# Design review: a minibinder for a DUF3168 domain-containing protein

The target is a DUF3168 domain-containing protein from Methylocystaceae.

Target sequence: MTPLKAFKIAVVEALKVDAGVASIVGGKIYDEVPRDHRGEPTDANAPFVYLGPIGWRRLELGCNPGYDVALRLYAVSTKFGREEVWALHEAMRLAFDLKTLTLAGGHLMTPFRAMAGGDVIALPSPKECFLDLRTQLSDATPYP

Starting binder sequence: SEEELARAQRESLERAKALAASGSPEAKNGFAHLKLIADNPEFPEDLRREAESVYDDNFQKYIDALKRQ

Predicted structure:
Amino acid sequence: MTPLKAFKIAVVEALKVDAGVASIVGGKIYDEVPRDHRGEPTDANAPFVYLGPIGWRRLELGCNPGYDVALRLYAVSTKFGREEVWALHEAMRLAFDLKTLTLAGGHLMTPFRAMAGGDVIALPSPKECFLDLRTQLSDATPYP
Amino acid sequence: SEEELARAQRESLERAKALAASGSPEAKNGFAHLKLIADNPEFPEDLRREAESVYDDNFQKYIDALKRQ
């Protein structure tokens, strides 16, 4: 399993099992923004979390490749005010900041660092916050 | 917290050291992770220097041992 695929799977599982996140969204963790039958983004399942962009830059480690990885998460709420969406943002931050995940395929990672967060949309609804996380991965399976 | 971060960073280093010393084919991943820590400015200098020292002391021996197999 490639390191970025293993990483994405581990992130989703960590969100699903985290008590703070689950207490707000249950199991509503999506790989991308949920869409309605017309293909348009929808807030019908709010509150929920979805994964934003995953970006990487190569690190030269000699024997194996490494990656400096950026991950964005989004928290979404339709309640009036911003209390629920920020509570979900903080639950995500506590779930990941300073933590490492066990990755399939033997890949290793450094502890996550929560780098930035804030409101994404100025509209009255839905409320949306982002959380930017950084980590580094060492690839256990070099390719020809 | 600073204390929580330091603990997590130490754990990352110890995991890399253990894998590098394992004698298994996966040991090279441990060395790669030691190098990653040594080059990461977010890690404290003492942990970076430890990672570098463990790498420098052991990587060539590991490579040489693989060539004999």

Every structure here, and every gain, loss or tie, is computed rather than measured.

Variant 1. Binder Leu19, in helix 1, goes to Ile, and Lys28, in helix 2, also goes to Ile. They start out against target Leu108 and Asn64, respectively. Predicted binding is greatly improved, and this variant becomes the parent. Ile19 keeps the Leu108 contact, while Ile28 lies against target Cys63 and Pro142. Binder Asn29 trades its hydrogen bond to target Asn64 for one to the Gly106 backbone. A nonpolar side chain plausibly suits the Cys63 and Pro142 patch better than lysine, but neither mutation can be credited alone.

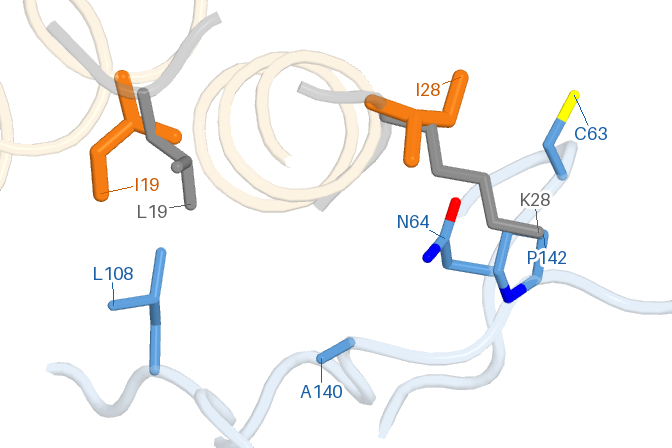
Lys28 to Ile and Leu19 to Ile, with old side chains in gray, new ones in orange, and target Cys63, Asn64, Leu108, Ala140 and Pro142 in blue. Throughout, dashed lines are the polar contacts of just the one model drawn; some don't hold up in repeat predictions, and the text doesn't count them.

Variant 2. Binder Gly30 (helix 2) changes to Ala and Asp64 (helix 3) to Glu. Neither has a lasting contact with the target in the parent. The pair comes out far behind in the prediction and is dropped. Ala30 only grazes target Leu108, and binder Glu64 stays clear of the interface, so the contacts do not explain the loss.

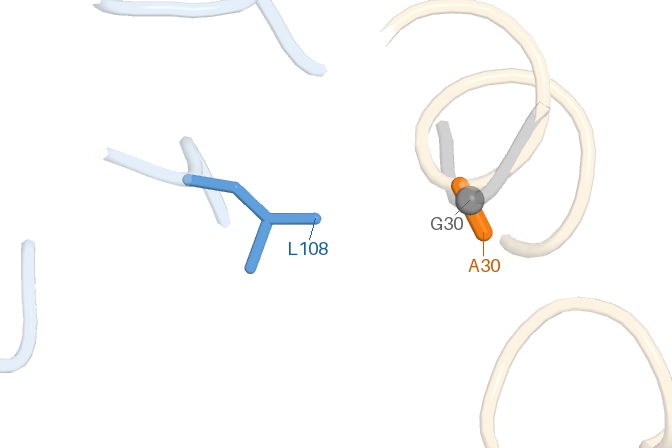
Gly30 to Ala, shown with target Leu108.

Variant 3. The mutation is Ser12 to Asn in binder helix 1, where the serine rests on target Pro111. Predicted binding is improved, and Asn12 is carried forward. It keeps the Pro111 contact and adds a hydrogen bond to the backbone of target Met109, while binder Glu42 gains a salt bridge with target Arg134. The longer amide probably reaches a backbone group in this target loop that serine cannot.

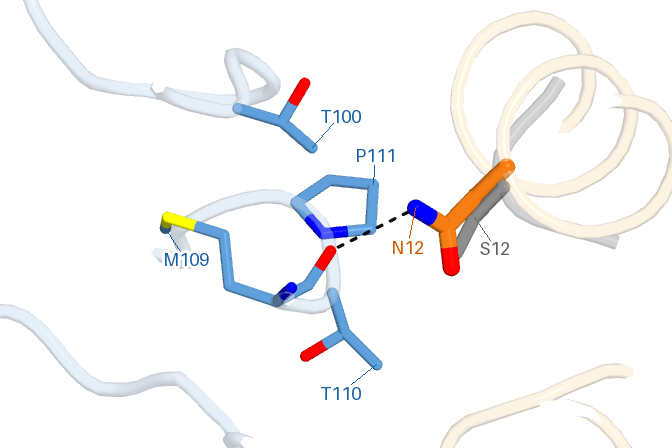
Ser12 to Asn, with target Thr100, Met109, Thr110 and Pro111.

Variant 4. Binder Glu4 (helix 1) becomes Met and Asp39 (helix 2) becomes Glu. The old residues only brush target Leu98 and Glu60, respectively. Predicted binding is essentially unchanged, so the parent stays. Met4 settles against Leu98, Glu39 remains marginal, and binder Glu42 loses its bridge to target Arg134. The added nonpolar contact may be too peripheral to matter, or may be offset by the other changes.

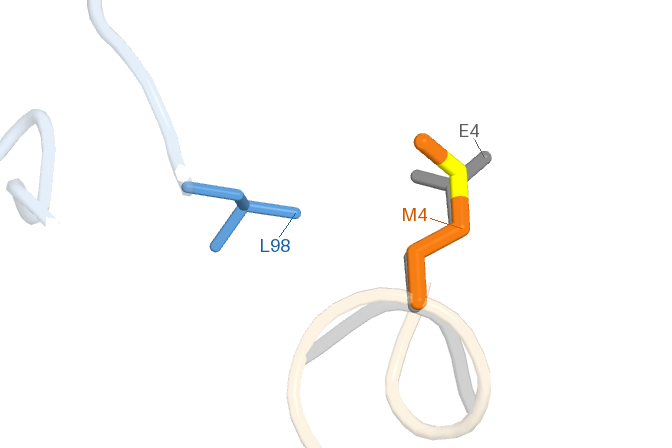
Glu4 to Met, beside target Leu98.

Variant 5. His33 to Phe alters a helix 2 residue of the binder that lies against target Leu108, Met109 and Thr110 and hydrogen bonds to Ser138. Predicted binding is sharply reduced, and His33 is retained. Phenylalanine touches all the same residues but cannot make the hydrogen bond, and binder Ala8 and Asn12 slip off target Leu98 and Pro111, respectively. The site appears to need a ring that also offers a polar partner to the Ser138 hydroxyl.

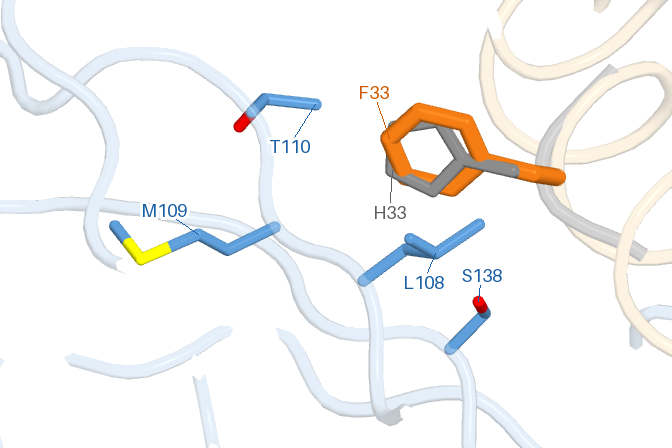
His33 to Phe, among target Leu108, Met109, Thr110 and Ser138.

Variant 6. In binder helix 1, Ala8 goes to Gln and Asn12 to Asp. The alanine sits on target Leu98 and Pro111, and the asparagine touches Pro111 and bonds to the Met109 backbone. This variant comes out behind in the prediction and is set aside. The binder adopts a different pose, in which neither new residue holds a contact. Glutamine may be too long and polar for its spot, and aspartate lacks the amide's hydrogen bond donor; either could be responsible.

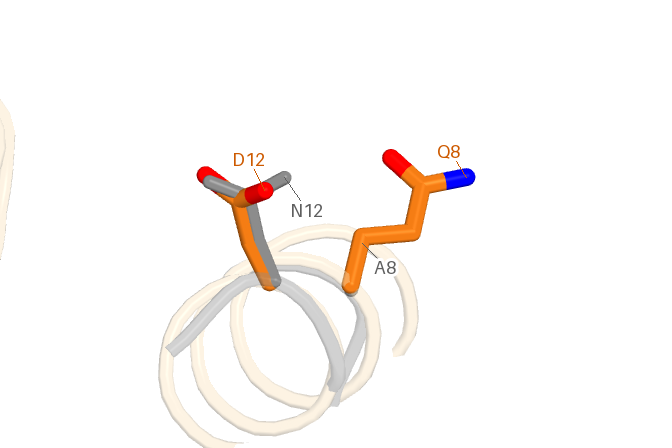
Asn12 to Asp and Ala8 to Gln in the superimposed binders, with no target residue near enough to draw.

Variant 7. Binder Ala8, on target Leu98 and Pro111, changes to Gly, while Ala32, in helix 2 against target Asn64, changes to Leu. The prediction puts the variant far behind, and both alanines stay. Gly8 loses Leu98 and hardly reaches Pro111. Leu32 still meets Asn64, but nearby binder Ile28, Asn29 and Leu36 each give up a contact. Glycine may weaken both the packing and the helix, and leucine may crowd its neighbors, though the two effects are not separated.

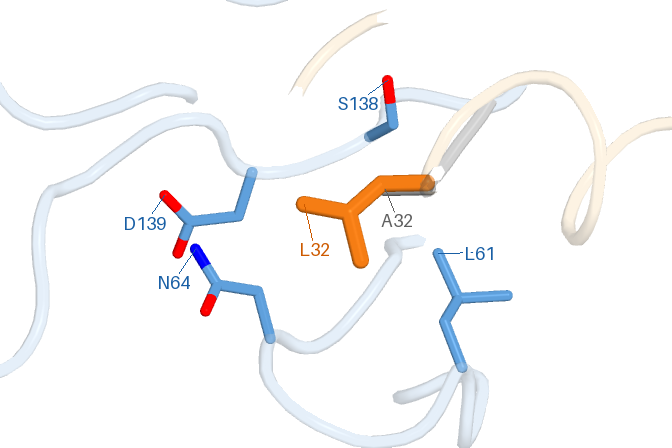
Ala32 to Leu, with target Leu61, Asn64, Ser138 and Asp139.

Variant 8. Asn12 to Leu replaces the binder amide that bonds to the target Met109 backbone and touches Pro111. Predicted binding is greatly reduced, and the mutation is discarded. The binder can no longer be placed reliably on the target. Leucine is close to asparagine in size, which suggests that the missing polarity is the problem: it would cover a backbone group without bonding to it.

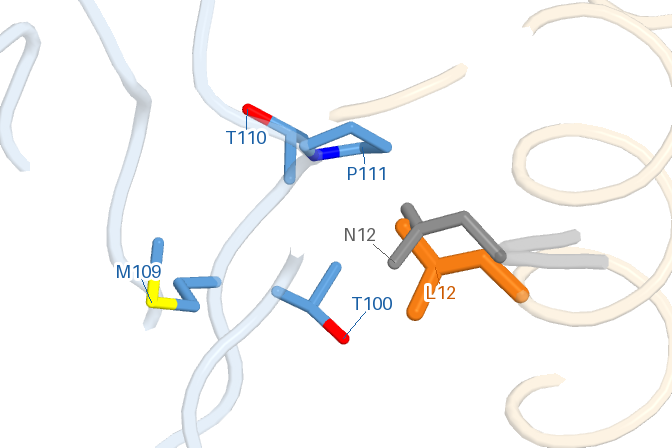
Asn12 to Leu, with target Thr100, Met109, Thr110 and Pro111.

Variant 9. Phe43 to Trp enlarges a ring in the binder loop after helix 2, where it rests on target Thr110. Predicted binding is about level, and the parent is kept. Trp43 extends to target Pro111 as well, while binder Glu42 loses its salt bridge with target Arg113. There seems to be room for the larger ring, but no net benefit.

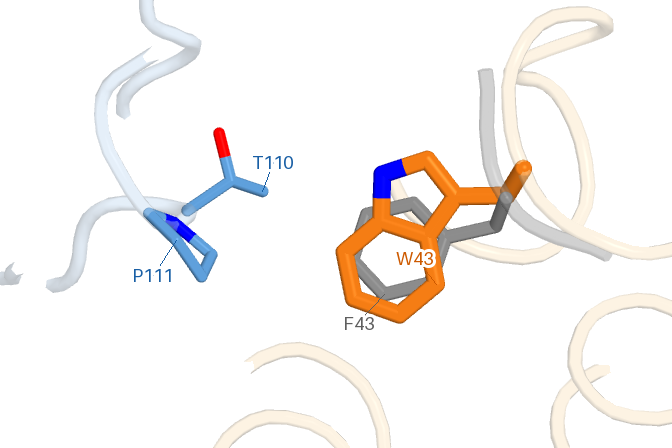
Phe43 to Trp, next to target Thr110 and Pro111.

Variant 10. Binder His33 becomes Asn, and Asn40, in the loop after helix 2, becomes Val. The histidine covers target Leu108 through Thr110 and bonds to Ser138, and the asparagine bonds to target Gln136. The pair falls far behind in the prediction and is not kept. With no dependable model of the complex, new contacts cannot be read. Losing the ring at 33 is a plausible cause, but valine also removes a polar group at 40.

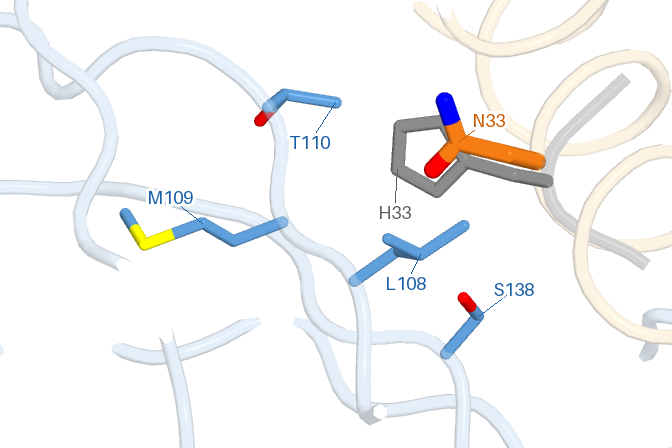
His33 to Asn, with target Leu108, Met109, Thr110 and Ser138.

Variant 11. Binder Ala8 goes to Tyr and Leu36, in helix 2, to Met. Ala8 touches target Leu98 and Pro111, while Leu36 spans target Leu59, Leu61 and the strand from Gln136 to Ser138. Predicted binding is much reduced, leaving the parent in place. Tyr8 keeps Leu98 but loses Pro111, and Met36 exchanges Leu59 for target Thr110. Tyrosine may be too bulky for a close approach, or flexible methionine may fill its site less well than leucine.

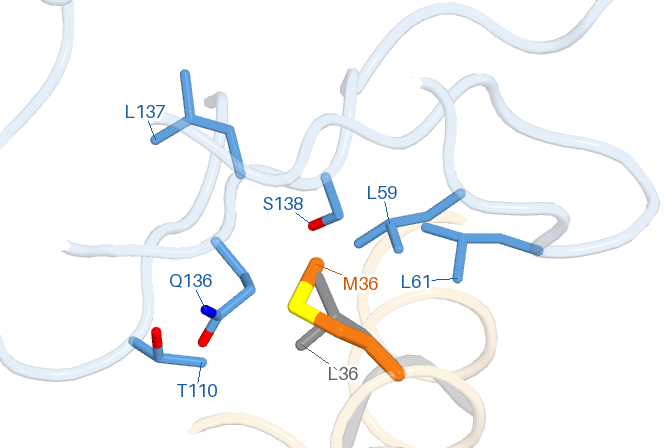
Leu36 to Met, with target Leu59, Leu61, Thr110, Gln136, Leu137 and Ser138.

Variant 12. Binder Asn29 (helix 2) changes to Pro and Asn40 to Thr. Asn29 bonds to the target Gly106 backbone and touches Leu108 and Ala140, while Asn40 bonds to target Gln136. The variant comes out ahead in the prediction and becomes the parent. Both hydrogen bonds disappear: Pro29 simply rests on Ala140, and Thr40 on Gln136. Elsewhere, binder Tyr62 gains a hydrogen bond to target Asn64, Leu36 shifts from target Leu59 to Thr110, and Glu42 touches target Arg113 but loses its Arg134 bridge. Proline may stiffen this end of the helix and help it seat, although its contribution cannot be separated from threonine's.

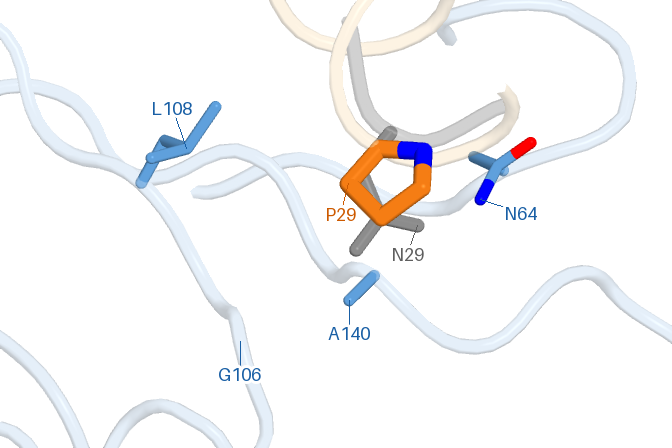
Asn29 to Pro, with target Asn64, Gly106, Leu108 and Ala140.

Variant 13. Binder Asn12 and Thr40 both become Tyr. The first bonds to the target Met109 backbone beside Pro111, and the second lies on target Gln136. Predicted binding is severely reduced, and neither mutation is adopted. The modelled placement is too uncertain to assign contacts. A large ring could obstruct either site, and this pair does not show which.

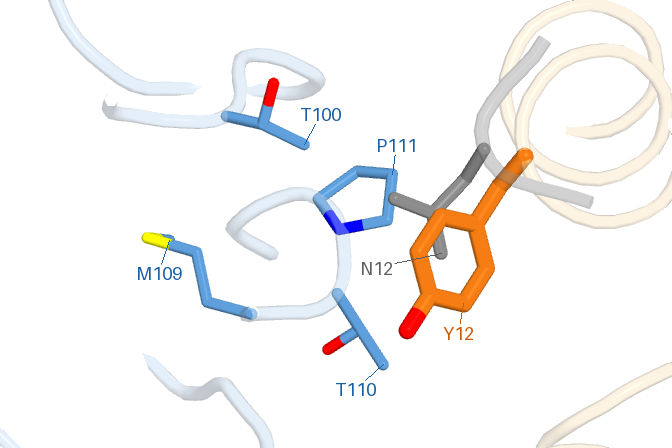
Asn12 to Tyr, with target Thr100, Met109, Thr110 and Pro111.

Variant 14. Thr40 to Ser removes a methyl group from the binder loop residue lying on target Gln136. Predicted binding is effectively unchanged, and Thr40 stays. Serine makes only a glancing contact with Gln136, and binder Leu36 loses target Thr110. Close packing at position 40 therefore seems to contribute little.

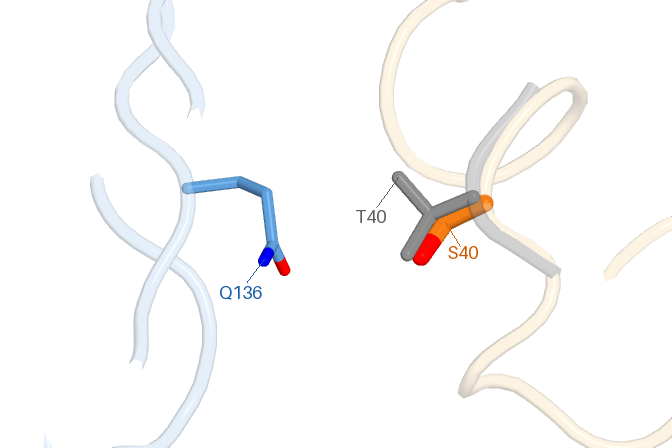
Thr40 to Ser, beside target Gln136.

Variant 15. Binder Pro29, against target Ala140, goes to Arg, and the loop residue Glu42, against target Arg113, goes to Lys. This variant lands far behind in the prediction and is dropped. No trustworthy bound arrangement emerges. Lysine would put a positive charge beside Arg113, and arginine would bring a long charged chain to a site that accepts compact residues, so either may do the damage.

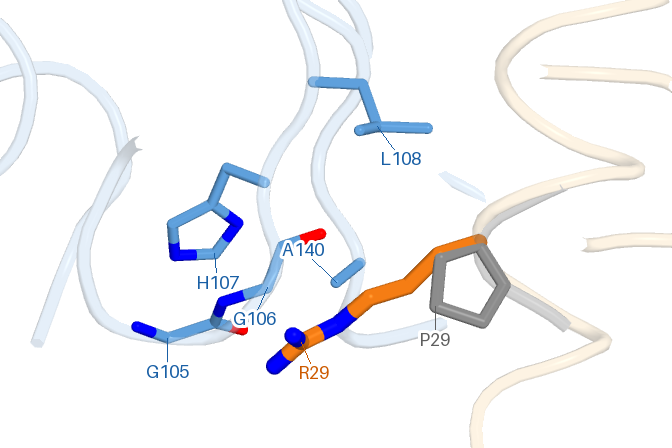
Pro29 to Arg in the superimposed designs, with target Gly105, Gly106, His107, Leu108 and Ala140.

Variant 16. Asn12 to Tyr is now made alone, replacing the binder's link to the target Met109 backbone and its contact with Pro111. Predicted binding is greatly reduced, so Asn12 remains. The binder again finds no well-defined position. Tyr12 is thus enough to produce a loss like that of variant 13, which leaves Tyr40 unjudged. Together with the leucine result, this suggests that position 12 needs a small polar side chain.

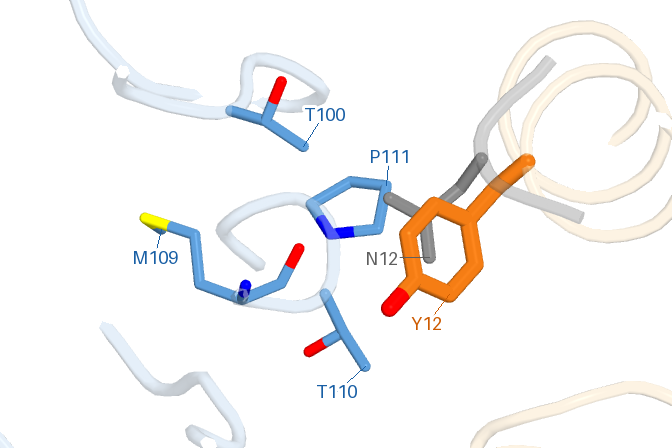
Asn12 to Tyr as a single mutation, with target Thr100, Met109, Thr110 and Pro111.

Variant 17. The mutation is Glu4 to Trp, near the start of binder helix 1, where the glutamate just skims target Leu98. The variant comes out far behind in the prediction and is discarded. Its docking is uncertain, and the parent's faint contact does not explain so large an effect. Since methionine was tolerated here in variant 4, the bulk of the rigid ring is a likelier cause than the loss of charge.

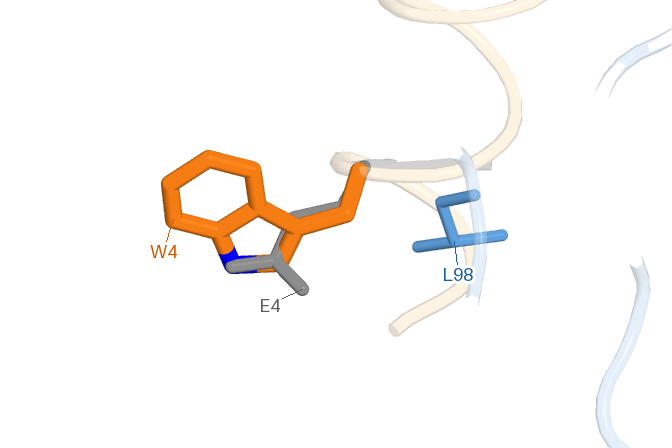
Glu4 to Trp, beside target Leu98.

Variant 18. Binder Leu5, in helix 1 on target Leu98, changes to Ile, and Glu42, on target Arg113, changes to Asp. Predicted binding is about the same, and the parent is retained. Ile5 keeps Leu98 and also reaches Arg113, with which Asp42 forms a salt bridge. Both mutations preserve the chemistry of their positions, which may be why the added contacts make little difference.

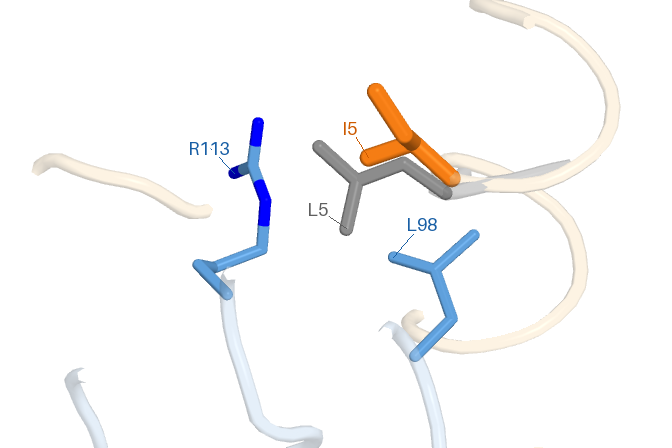
Leu5 to Ile, with target Leu98 and Arg113.

Variant 19. Lys35 to Phe replaces a helix 2 residue of the binder that lies along target Leu61. Predicted binding is steeply reduced, and Lys35 is kept. The complex cannot be modelled with confidence, so any reason is tentative. Lysine can lay its flexible chain on the leucine while keeping its charge in water, perhaps favorably near target Glu60, whereas a rigid ring may not fit.

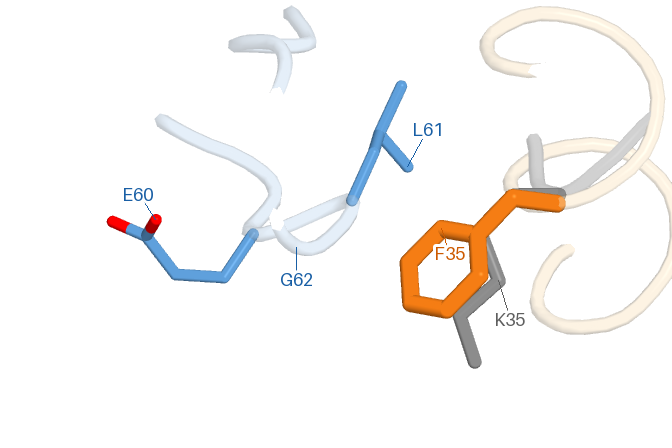
Lys35 to Phe in the superimposed designs, with target Glu60, Leu61 and Gly62.

The best design overall is variant 12, which carries Ser12 to Asn, Leu19 to Ile, Lys28 to Ile, Asn29 to Pro and Asn40 to Thr. Its predicted binding is greatly improved over the start, and its interface is modelled with confidence.

Final binder sequence: SEEELARAQRENLERAKAIAASGSPEAIPGFAHLKLIADTPEFPEDLRREAESVYDDNFQKYIDALKRQ

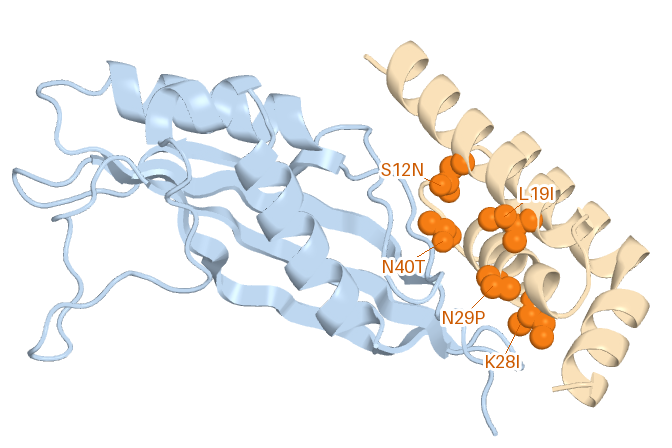
The whole final complex, with the target in pale blue, the binder in pale orange and the side chains that differ from the start as orange spheres.

The predictions favor a binder that covers the target's loop from Leu108 to Pro111 and its strand from Gln136 to Ser138, with polar groups in specific places. Single mutations give the clearest evidence: binder position 12 favors asparagine, bonded to the target Met109 backbone, and position 33 favors histidine, which both covers the loop and bonds to target Ser138.

Around these, the favored design uses compact nonpolar side chains: binder Ala8 on target Leu98 and Pro111, Ile19 on Leu108, Ile28 on Pro142, Pro29 on Ala140, Ala32 on Asn64, and Leu36 between Leu61 and the strand. These preferences are less certain because the positions were changed only in pairs. Binder helix 3 adds Tyr62, bonded to target Asn64, and Leu66 on target Cys63 and Pro142. There is latitude for Leu or Ile at binder position 5, Thr or Ser at 40, either acidic residue at 42, and Phe or Trp at 43.

The predictions argue against leucine or tyrosine at binder position 12, phenylalanine at 33 or in place of Lys35, and tryptophan at 4. On paired evidence only, they also discourage resizing Ala8 or Ala32, replacing Gly30, and placing a positive charge opposite target Arg113.